User: How does a nanobody grip a surface that mixes acidic side chains, which favor water, with prolines, a tryptophan and exposed backbone? My target is 8-oxo-dGTP diphosphatase from Micromonosporaceae.

Target sequence: MHVVVTGALVENGAVLLVHRRPTRRAYPDLWDLPGGHVEAGESELQALAREMREELGVHIVAESSSRLGDWHAGSGEDAVHVGVWQIGDWVGSPTNRAPDEHDDIAWVGISELSGLPLVHDDMAALVRSLREPDRLPRRDEARTAASPSGPEVHRCSPLRS

Starting nanobody: EVQLQASGGGFVQPGGSLRLSCAASGYAFRLTSMGWFRQAPGKEREFVSAISYRGSGDTYYADSVKGRFTISRDNSKNTVYLQMNSLRAEDTATYYCAPVVLTAGGNVYPVSGYWGQGTQVTVSS

A model of the two together, with the target as the first chain:
């Protein structure tokens, strides 16, 4: 059995996905959350931080991450347990640092997920439960900002072409 | 919701040409490979052609249509096309478009649940 961790970075109503190369043995040509195998001696959270750095070049704030759930695939020796994490805060702008594994990355509007060929049938439902994390208050000054109520899911930004 | 509207079919004599269009909405068309499939009465739906969403635009064809059909796409119109030349009686079918998954072995798999009504092509003398 393989243990895998994946992370959802959500910004402006969109989630960052990676596109698996058509040449991949498992799940070729499908859109996936970034992530990878948990190595010996790692926790899931340690593996998440390492994978986000290696695949995307971003440095997550590990304490801002929370586990959303998991799914399982395959059987026997090829069985996979996939942990899914929401990442609340990170530094850096994602780039494709694993071009041998992924031939594209993209910000995809959460409302656009249902027609996209995804690695897991329930991925859209799981990601739809996400909202952008609340911003931390500034240390010197807390401003009362009117939070947009309700409709932020409707306001997904267009993705780069 | 995902919508796929195929059009451009019709009646044509053998040796003739038709151009099919498939307008897509309700999903990230620009991030999705697309394909054409066809189904004659009493037969299973079969693969015709596919085009990758990537910028290189790799194209794939069933052996029975290679050299006669050309697939293309226009992301600004969310539309995939099939130019059909040198049509034969055996090309008679309802033609459908769908999002697809492409694998390295040359296999093309439709993403299920997104078939439209299709467009009828009839090749008859």
């Amino acid at each position: 059995m393989h243990v895998v961790v994946t992370g959802a970075l959500v910004e402006n109503g969109a989630v960052l996905l990676v596109h698996r190369r058509p040449t991949r043995r498992a799940y070729p040509d499908l859109w996936d959350l970034p992530g990878g195998h948990v190595e010996a001696g790692e926790s899931e959270l340690q593996a998440l931080a390492r994978e986000m750095r290696e695949e995307l070049g971003v440095h997550i704030v590990a304490e801002s991450s929370s586990r959303l759930g998991d799914w399982h695939a395959g059987s026997g020796e090829d069985a996979v347990h996939v942990g899914v994490w929401q990442i609340g805060d990170w530094v850096g702008s994602p780039t494709n640092r694993a071009p041998d594994e992924h031939d594209d990355i993209a910000w995809v509007g959460i409302s656009e997920l249902s027609g996209l060929p995804l690695v897991h049938d329930d991925m859209a439902a799981l990601v739809r439960s996400l909202r952008e994390p609340d911003r931390l208050p500034r240390r010197d000054e807390a401003r009362t900002a009117a939070s947009p109520s309700g409709p932020e899911v409707h306001r997904c930004s267009p993705l780069r072409s | 919701e995902v919508q796929l509207q195929a059009s451009g079919g019709g009646f044509v004599q053998p040796g003739g040409s038709l151009r099919l269009s498939c307008a897509a909405s309700g999903y990230a068309f620009r991030l999705t490979s697309m394909g054409w499939f066809r189904q004659a009465p009493g037969k299973e739906r079969e693969f015709v052609s596919a085009i990758s969403y990537r910028g290189s635009g790799d194209t794939y064809y069933a052996d029975s249509v290679k050299g006669r059909f050309t697939i293309s796409r226009d992301n600004s119109k969310n539309t995939v096309y099939l130019q059909m030349n040198s049509l034969r009686a055996e090309d008679t079918a309802t033609y459908y478009c769908a999002p697809v998954v492409l694998t390295a072995g040359g296999n093309v798999y439709p993403v299920s649940g997104y078939w439209g009504q299709g467009t009828q092509v009839t090749v008859s003398s």

Model: It has to cover the nonpolar patches while giving partners to any polar groups it buries. The structures and binding outcomes here are all predicted, not measured. Numbering runs sequentially along each chain, without an antibody scheme. Each mutant is made from and compared with the reference, the best design so far.

User: What does V101S do?

Model: Binder Val101, in CDR3, rests against target Asp29, Leu30 and Pro117. With serine, predicted binding is about level, so the reference stays. The pose shifts, and Ser101 trades that packing for a hydrogen bond to the backbone of target Pro28, while binder Ala104 gains packing against target Pro22. The gains and losses may cancel.

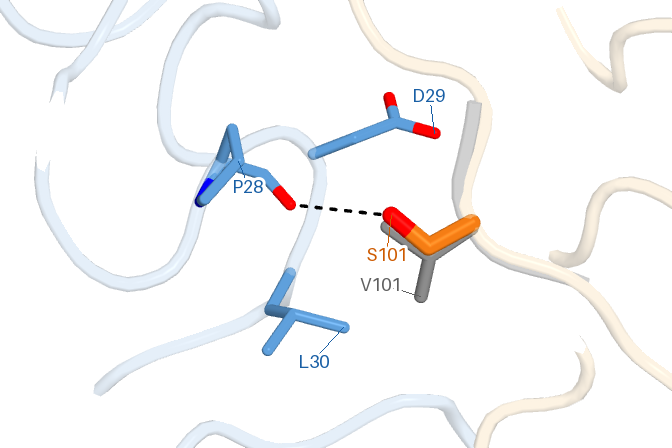
V101S near target Pro28, Asp29 and Leu30, with the old binder laid onto the new pose (old side chain gray, new one orange, target residues blue). Here and below, any dashes link polar atoms that lie close in one sampled model; the text follows the consensus of the predictions, so the two can differ.

User: And A28T+S52Y?

Model: Binder Ala28, in CDR1, touches target Glu112, while Ser52 in CDR2 has no lasting partner. The pair is predicted to diminish binding greatly and is dropped. No reliable pose emerges, and this mutant alone cannot show which change is responsible.

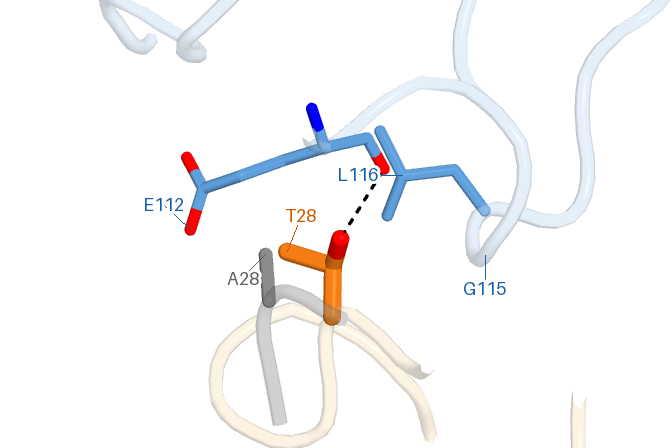
A28T beside target Glu112, Gly115 and Leu116.

User: What about A28T+N107G?

Model: This again replaces the alanine against target Glu112, along with CDR3's Asn107, which makes no consistent contact. The modelled interface improves, and this becomes the reference. In a shifted pose, binder Thr28 packs against target Glu112 and Leu116, hydrogen-bonds to the Glu112 backbone, and pairs backbone to backbone with target Gly115. Binder Leu31 and Tyr114 each lose some packing, and Gly107 finds no partner. Threonine's hydroxyl and methyl plausibly suit this helical patch, but glycine could also help CDR3 bend, so neither gets sole credit.

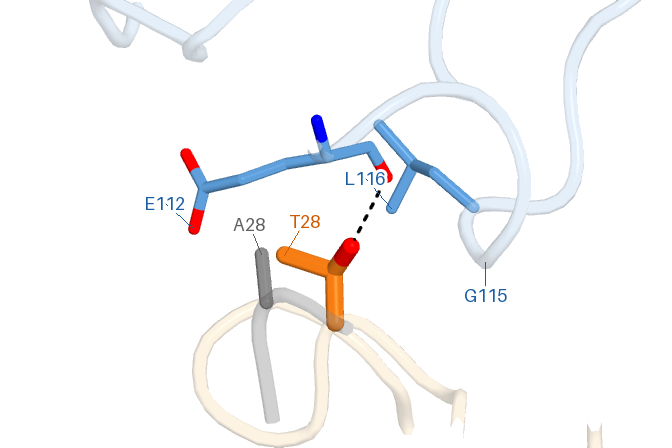
A28T with target Glu112, Gly115 and Leu116.

User: What if S52Y is the only change?

Model: Binder Ser52 has no regular contact with the target. Tyrosine brings a large predicted loss, so serine stays. The complex cannot be placed with confidence, perhaps because the ring crowds neighboring CDR2 residues. This also makes S52Y the likelier cause of the earlier pair's loss.

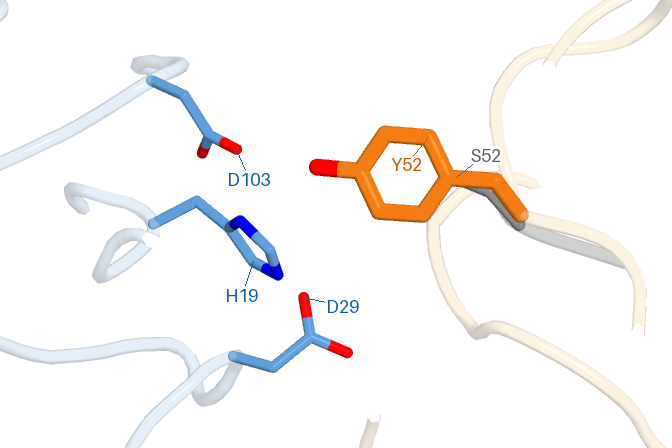
S52Y laid onto the earlier pose, near target His19, Asp29 and Asp103.

User: How does V100T fare?

Model: Binder Val100, in CDR3, only grazes target Asp29. The modelled interaction gets weaker, and valine is kept. Thr100 holds no contact, and the pose moves: binder Tyr27 and Ala104 gain packing, but Thr28 and Leu31 lose theirs with target Glu112 and Val108, respectively. Threonine is similar in shape, so valine's nonpolar character may help support the loop.

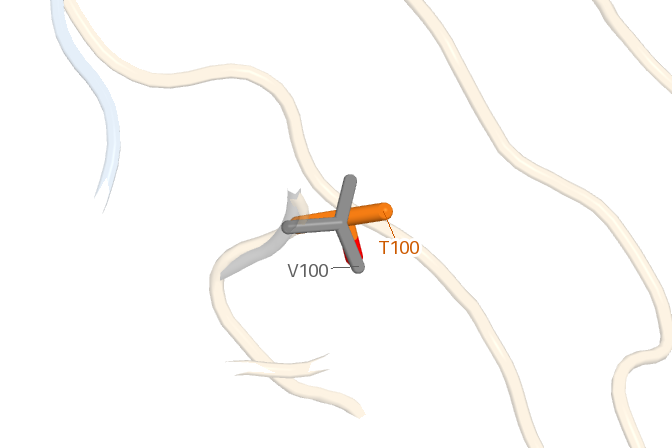
V100T, with the old binder laid onto the new pose.

User: What happens with R30I?

Model: Binder Arg30, in CDR1, forms a salt bridge with target Glu112. The modelled interface deteriorates sharply, so arginine remains. There is no dependable pose to inspect, but isoleucine cannot pair with a carboxylate, which suggests that the charge pair is an anchor.

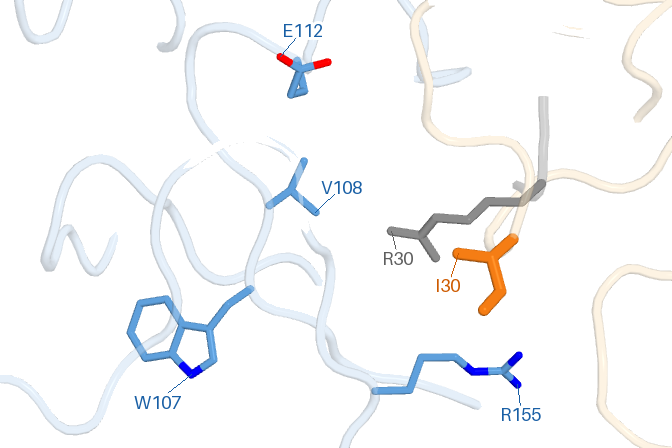
R30I near target Trp107, Val108, Glu112 and Arg155.

User: And T103L?

Model: Binder Thr103, in CDR3, lies against target Pro28. Leucine gives a large predicted loss and is not kept. It still touches that proline, but the pose shifts, and binder Thr28 and Leu31 lose packing with target Glu112 and Val108. The larger side chain may displace CDR1 indirectly, though these contacts hardly explain so large a loss.

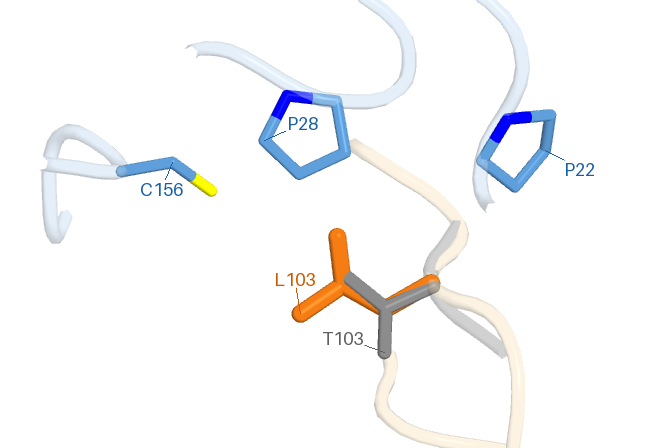
T103L near target Pro22, Pro28 and Cys156, with the old binder laid onto the new pose.

User: What does T32S do?

Model: Binder Thr32, in CDR1, brushes target Gly115, Leu116 and Pro117. Serine is predicted to diminish binding greatly, so threonine stays. Ser32 brushes the same residues in a shifted pose, binder Tyr53 gains a hydrogen bond to target His19, and binder Thr103 leaves target Pro28. The contacts offer no clear explanation; threonine's methyl may help shape CDR1.

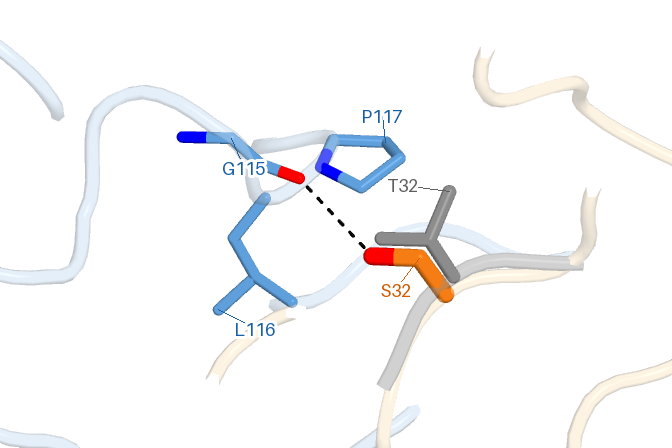
T32S beside target Gly115, Leu116 and Pro117.

User: How about L102P?

Model: Binder Leu102, in CDR3, packs against target Asp29 and hydrogen-bonds to it through its own backbone. The modelled interaction gets much weaker, and the change is discarded. No trustworthy pose results. Proline lacks a backbone NH and restricts the chain, so it could remove that bond or distort the loop.

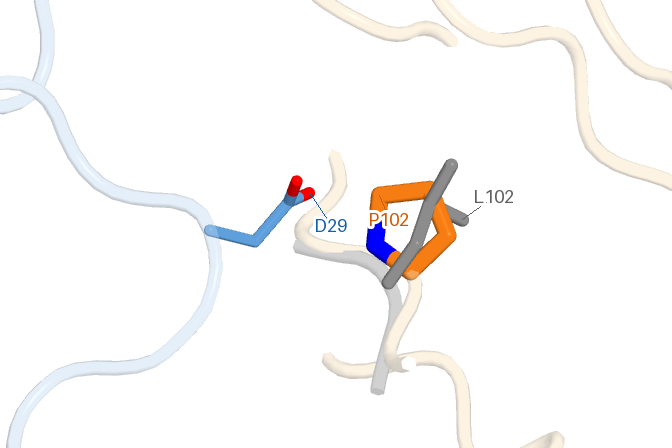
L102P laid onto the earlier pose, beside target Asp29.

User: And T32F+Y53N?

Model: Binder Thr32 skims target Gly115 through Pro117. Binder Tyr53, in CDR2, packs against target His19 and Trp31 and hydrogen-bonds to target Asp104. The predicted loss is large, and neither change is kept. With no reliable pose, crowding by phenylalanine and removal of the tyrosine ring are both possible causes.

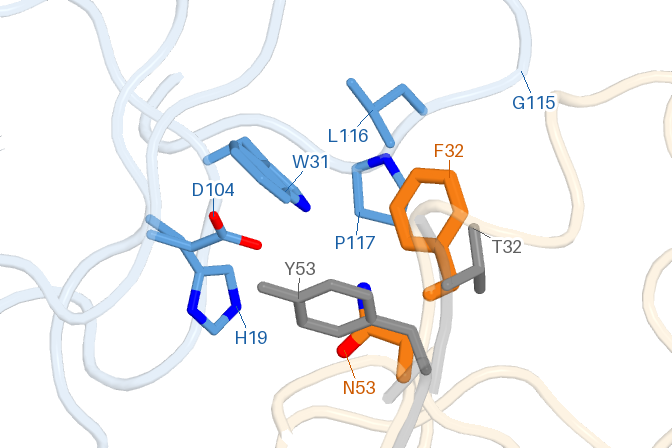
T32F+Y53N laid onto the earlier pose, with target His19, Trp31, Asp104, Gly115, Leu116 and Pro117.

User: What about Y53M+A104I?

Model: Besides that same tyrosine, this replaces CDR3's Ala104, which touches target Thr23 and shares a backbone hydrogen bond with target Pro22. The modelled interface deteriorates severely, leaving the reference unchanged. The binder's placement becomes uncertain. Methionine lacks tyrosine's ring and hydroxyl, and isoleucine may crowd the loop, but their effects cannot be separated.

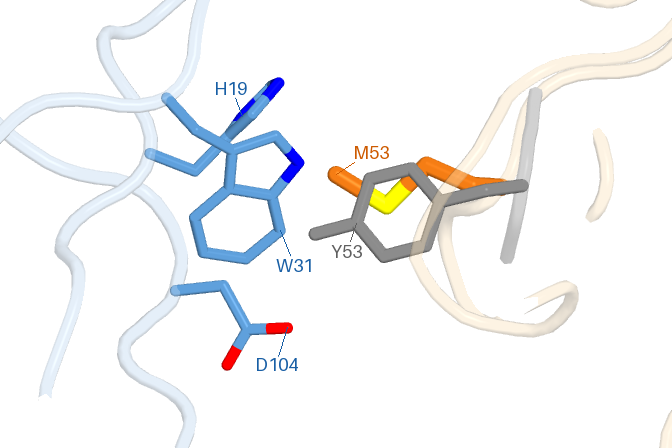
Y53M near target His19, Trp31 and Asp104.

User: How does Y109R fare?

Model: Binder Tyr109, in CDR3, has no persistent target contact. Arginine is predicted to boost binding and joins the reference. The pose shifts, yet Arg109 has no steady partner either, so direct contacts do not explain the gain. Added positive charge might suit this acidic site from a distance.

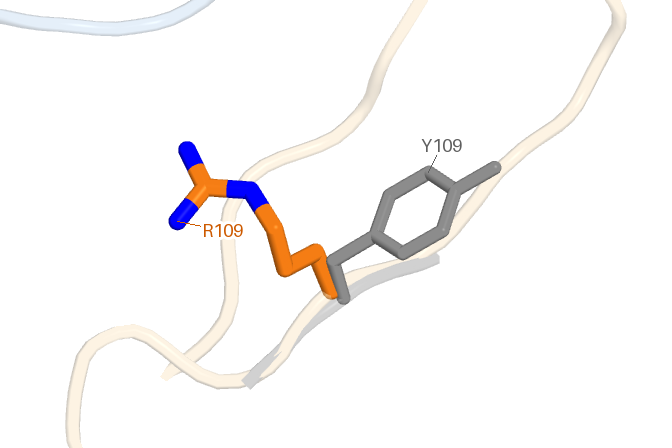
Y109R, with the old binder laid onto the new pose.

User: What happens with L102A?

Model: Binder Leu102 now packs against target Pro22 and Asp29, keeping its backbone bond to the latter. The modelled interaction gets stronger, and alanine is carried forward. Ala102 preserves all those contacts. Binder Arg54 gains packing with target Asp103 and a hydrogen bond to its backbone, and binder Val101 gains packing with target Pro117, although Ala104 loses its bond to target Pro22. A smaller side chain may let the loops settle while, unlike proline, retaining the backbone NH.

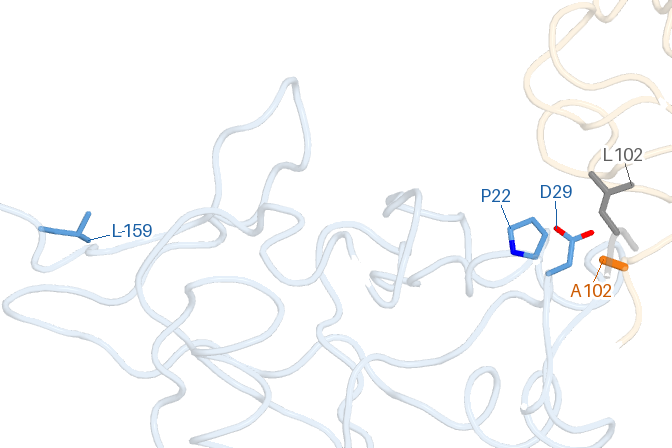
L102A near target Pro22, Asp29 and Leu159.

User: And Y53S?

Model: Binder Tyr53 still lies against target His19 and Trp31 and bonds to target Asp104. Serine produces a large predicted loss, so tyrosine stays. Ser53 makes no lasting contact, and in the altered pose binder Thr28 loses much of its hold on the target helix. Serine is probably too short to use its hydroxyl here, and it offers no ring for packing.

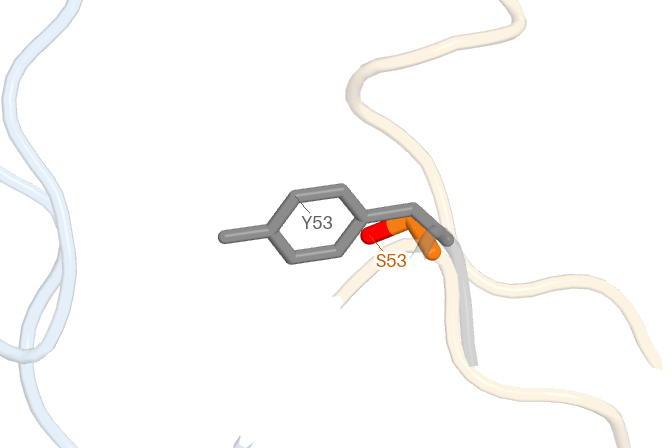
Y53S, with the old binder laid onto the new pose.

User: What does Y53R do?

Model: It replaces the same tyrosine, with its contacts to target His19, Trp31 and Asp104. The change is predicted to diminish binding greatly and is dropped. In a shifted pose, Arg53 hydrogen-bonds to target His19 and forms salt bridges with target Asp103 and Asp104. However, it misses target Trp31, and binder Arg54 loses packing with target Asp103. Extra charge pairs apparently cannot replace an aromatic ring against the tryptophan, an inference consistent with the other replacements here.

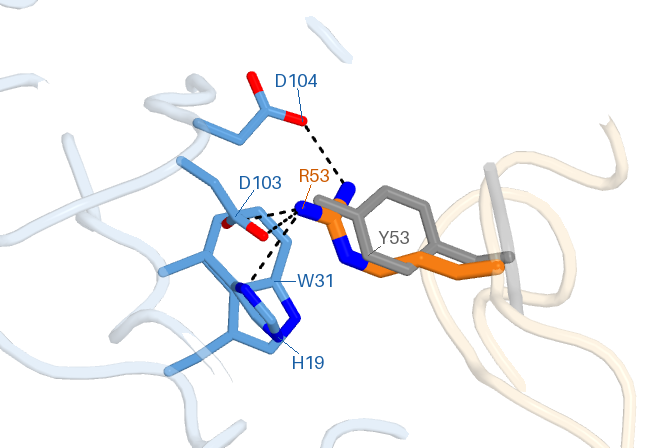
Y53R near target His19, Trp31, Asp103 and Asp104, with the old binder laid onto the new pose.

User: How about V101Y?

Model: Binder Val101 sits against target Asp29, Leu30 and Pro117. The modelled interface deteriorates, so valine remains. Tyr101 keeps those contacts and also reaches target Leu159, bonding to its backbone. As the pose moves, binder Val2 and Tyr27 gain packing, but Thr28 loses its contacts with target Glu112 and Gly115. The added reach seems to cost CDR1 its hydrogen bonds to the helix.

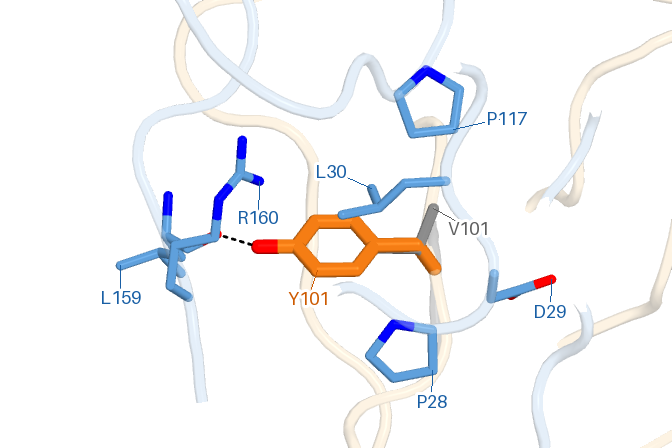
V101Y near target Pro28, Asp29, Leu30, Pro117, Leu159 and Arg160, with the old binder laid onto the new pose.

User: Which design comes out best, and what does this target want?

Model: The best carries A28T+L102A+N107G+Y109R, a large predicted gain over the start, with a confidently modelled interface.

Final nanobody: EVQLQASGGGFVQPGGSLRLSCAASGYTFRLTSMGWFRQAPGKEREFVSAISYRGSGDTYYADSVKGRFTISRDNSKNTVYLQMNSLRAEDTATYYCAPVVATAGGGVRPVSGYWGQGTQVTVSS

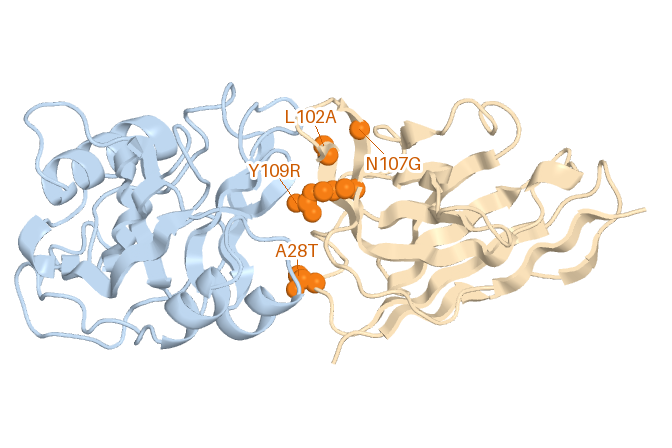
The whole final complex, with the target pale blue, the binder pale orange and the side chains that differ from the start as orange spheres.

In CDR1, the predictions favor Thr28 against the target helix at Glu112 and Gly115, a positive Arg30 paired with that glutamate, and a nonpolar Leu31 against target Trp31 and Leu116. In CDR2, they favor an aromatic Tyr53 that covers target His19 and Trp31 while bonding to target Asp104, with Arg54 supplying the charge for target Asp103 and Asp104.

In CDR3, they favor compact nonpolar side chains: Val101 against target Asp29, Leu30 and Pro117, Val111 against that same proline, and Ala102 with its backbone free to bond to target Asp29. Binder Arg109 is favored without a steady contact, while Gly107 is supported only in combination with Thr28.

On the binder, the predictions argue against replacing Arg30 or Tyr53, putting proline at 102, or adding bulk at 52, 101 or 103. They also favor keeping Thr32 and Val100, where even conservative changes weaken modelled binding despite very little contact with the target.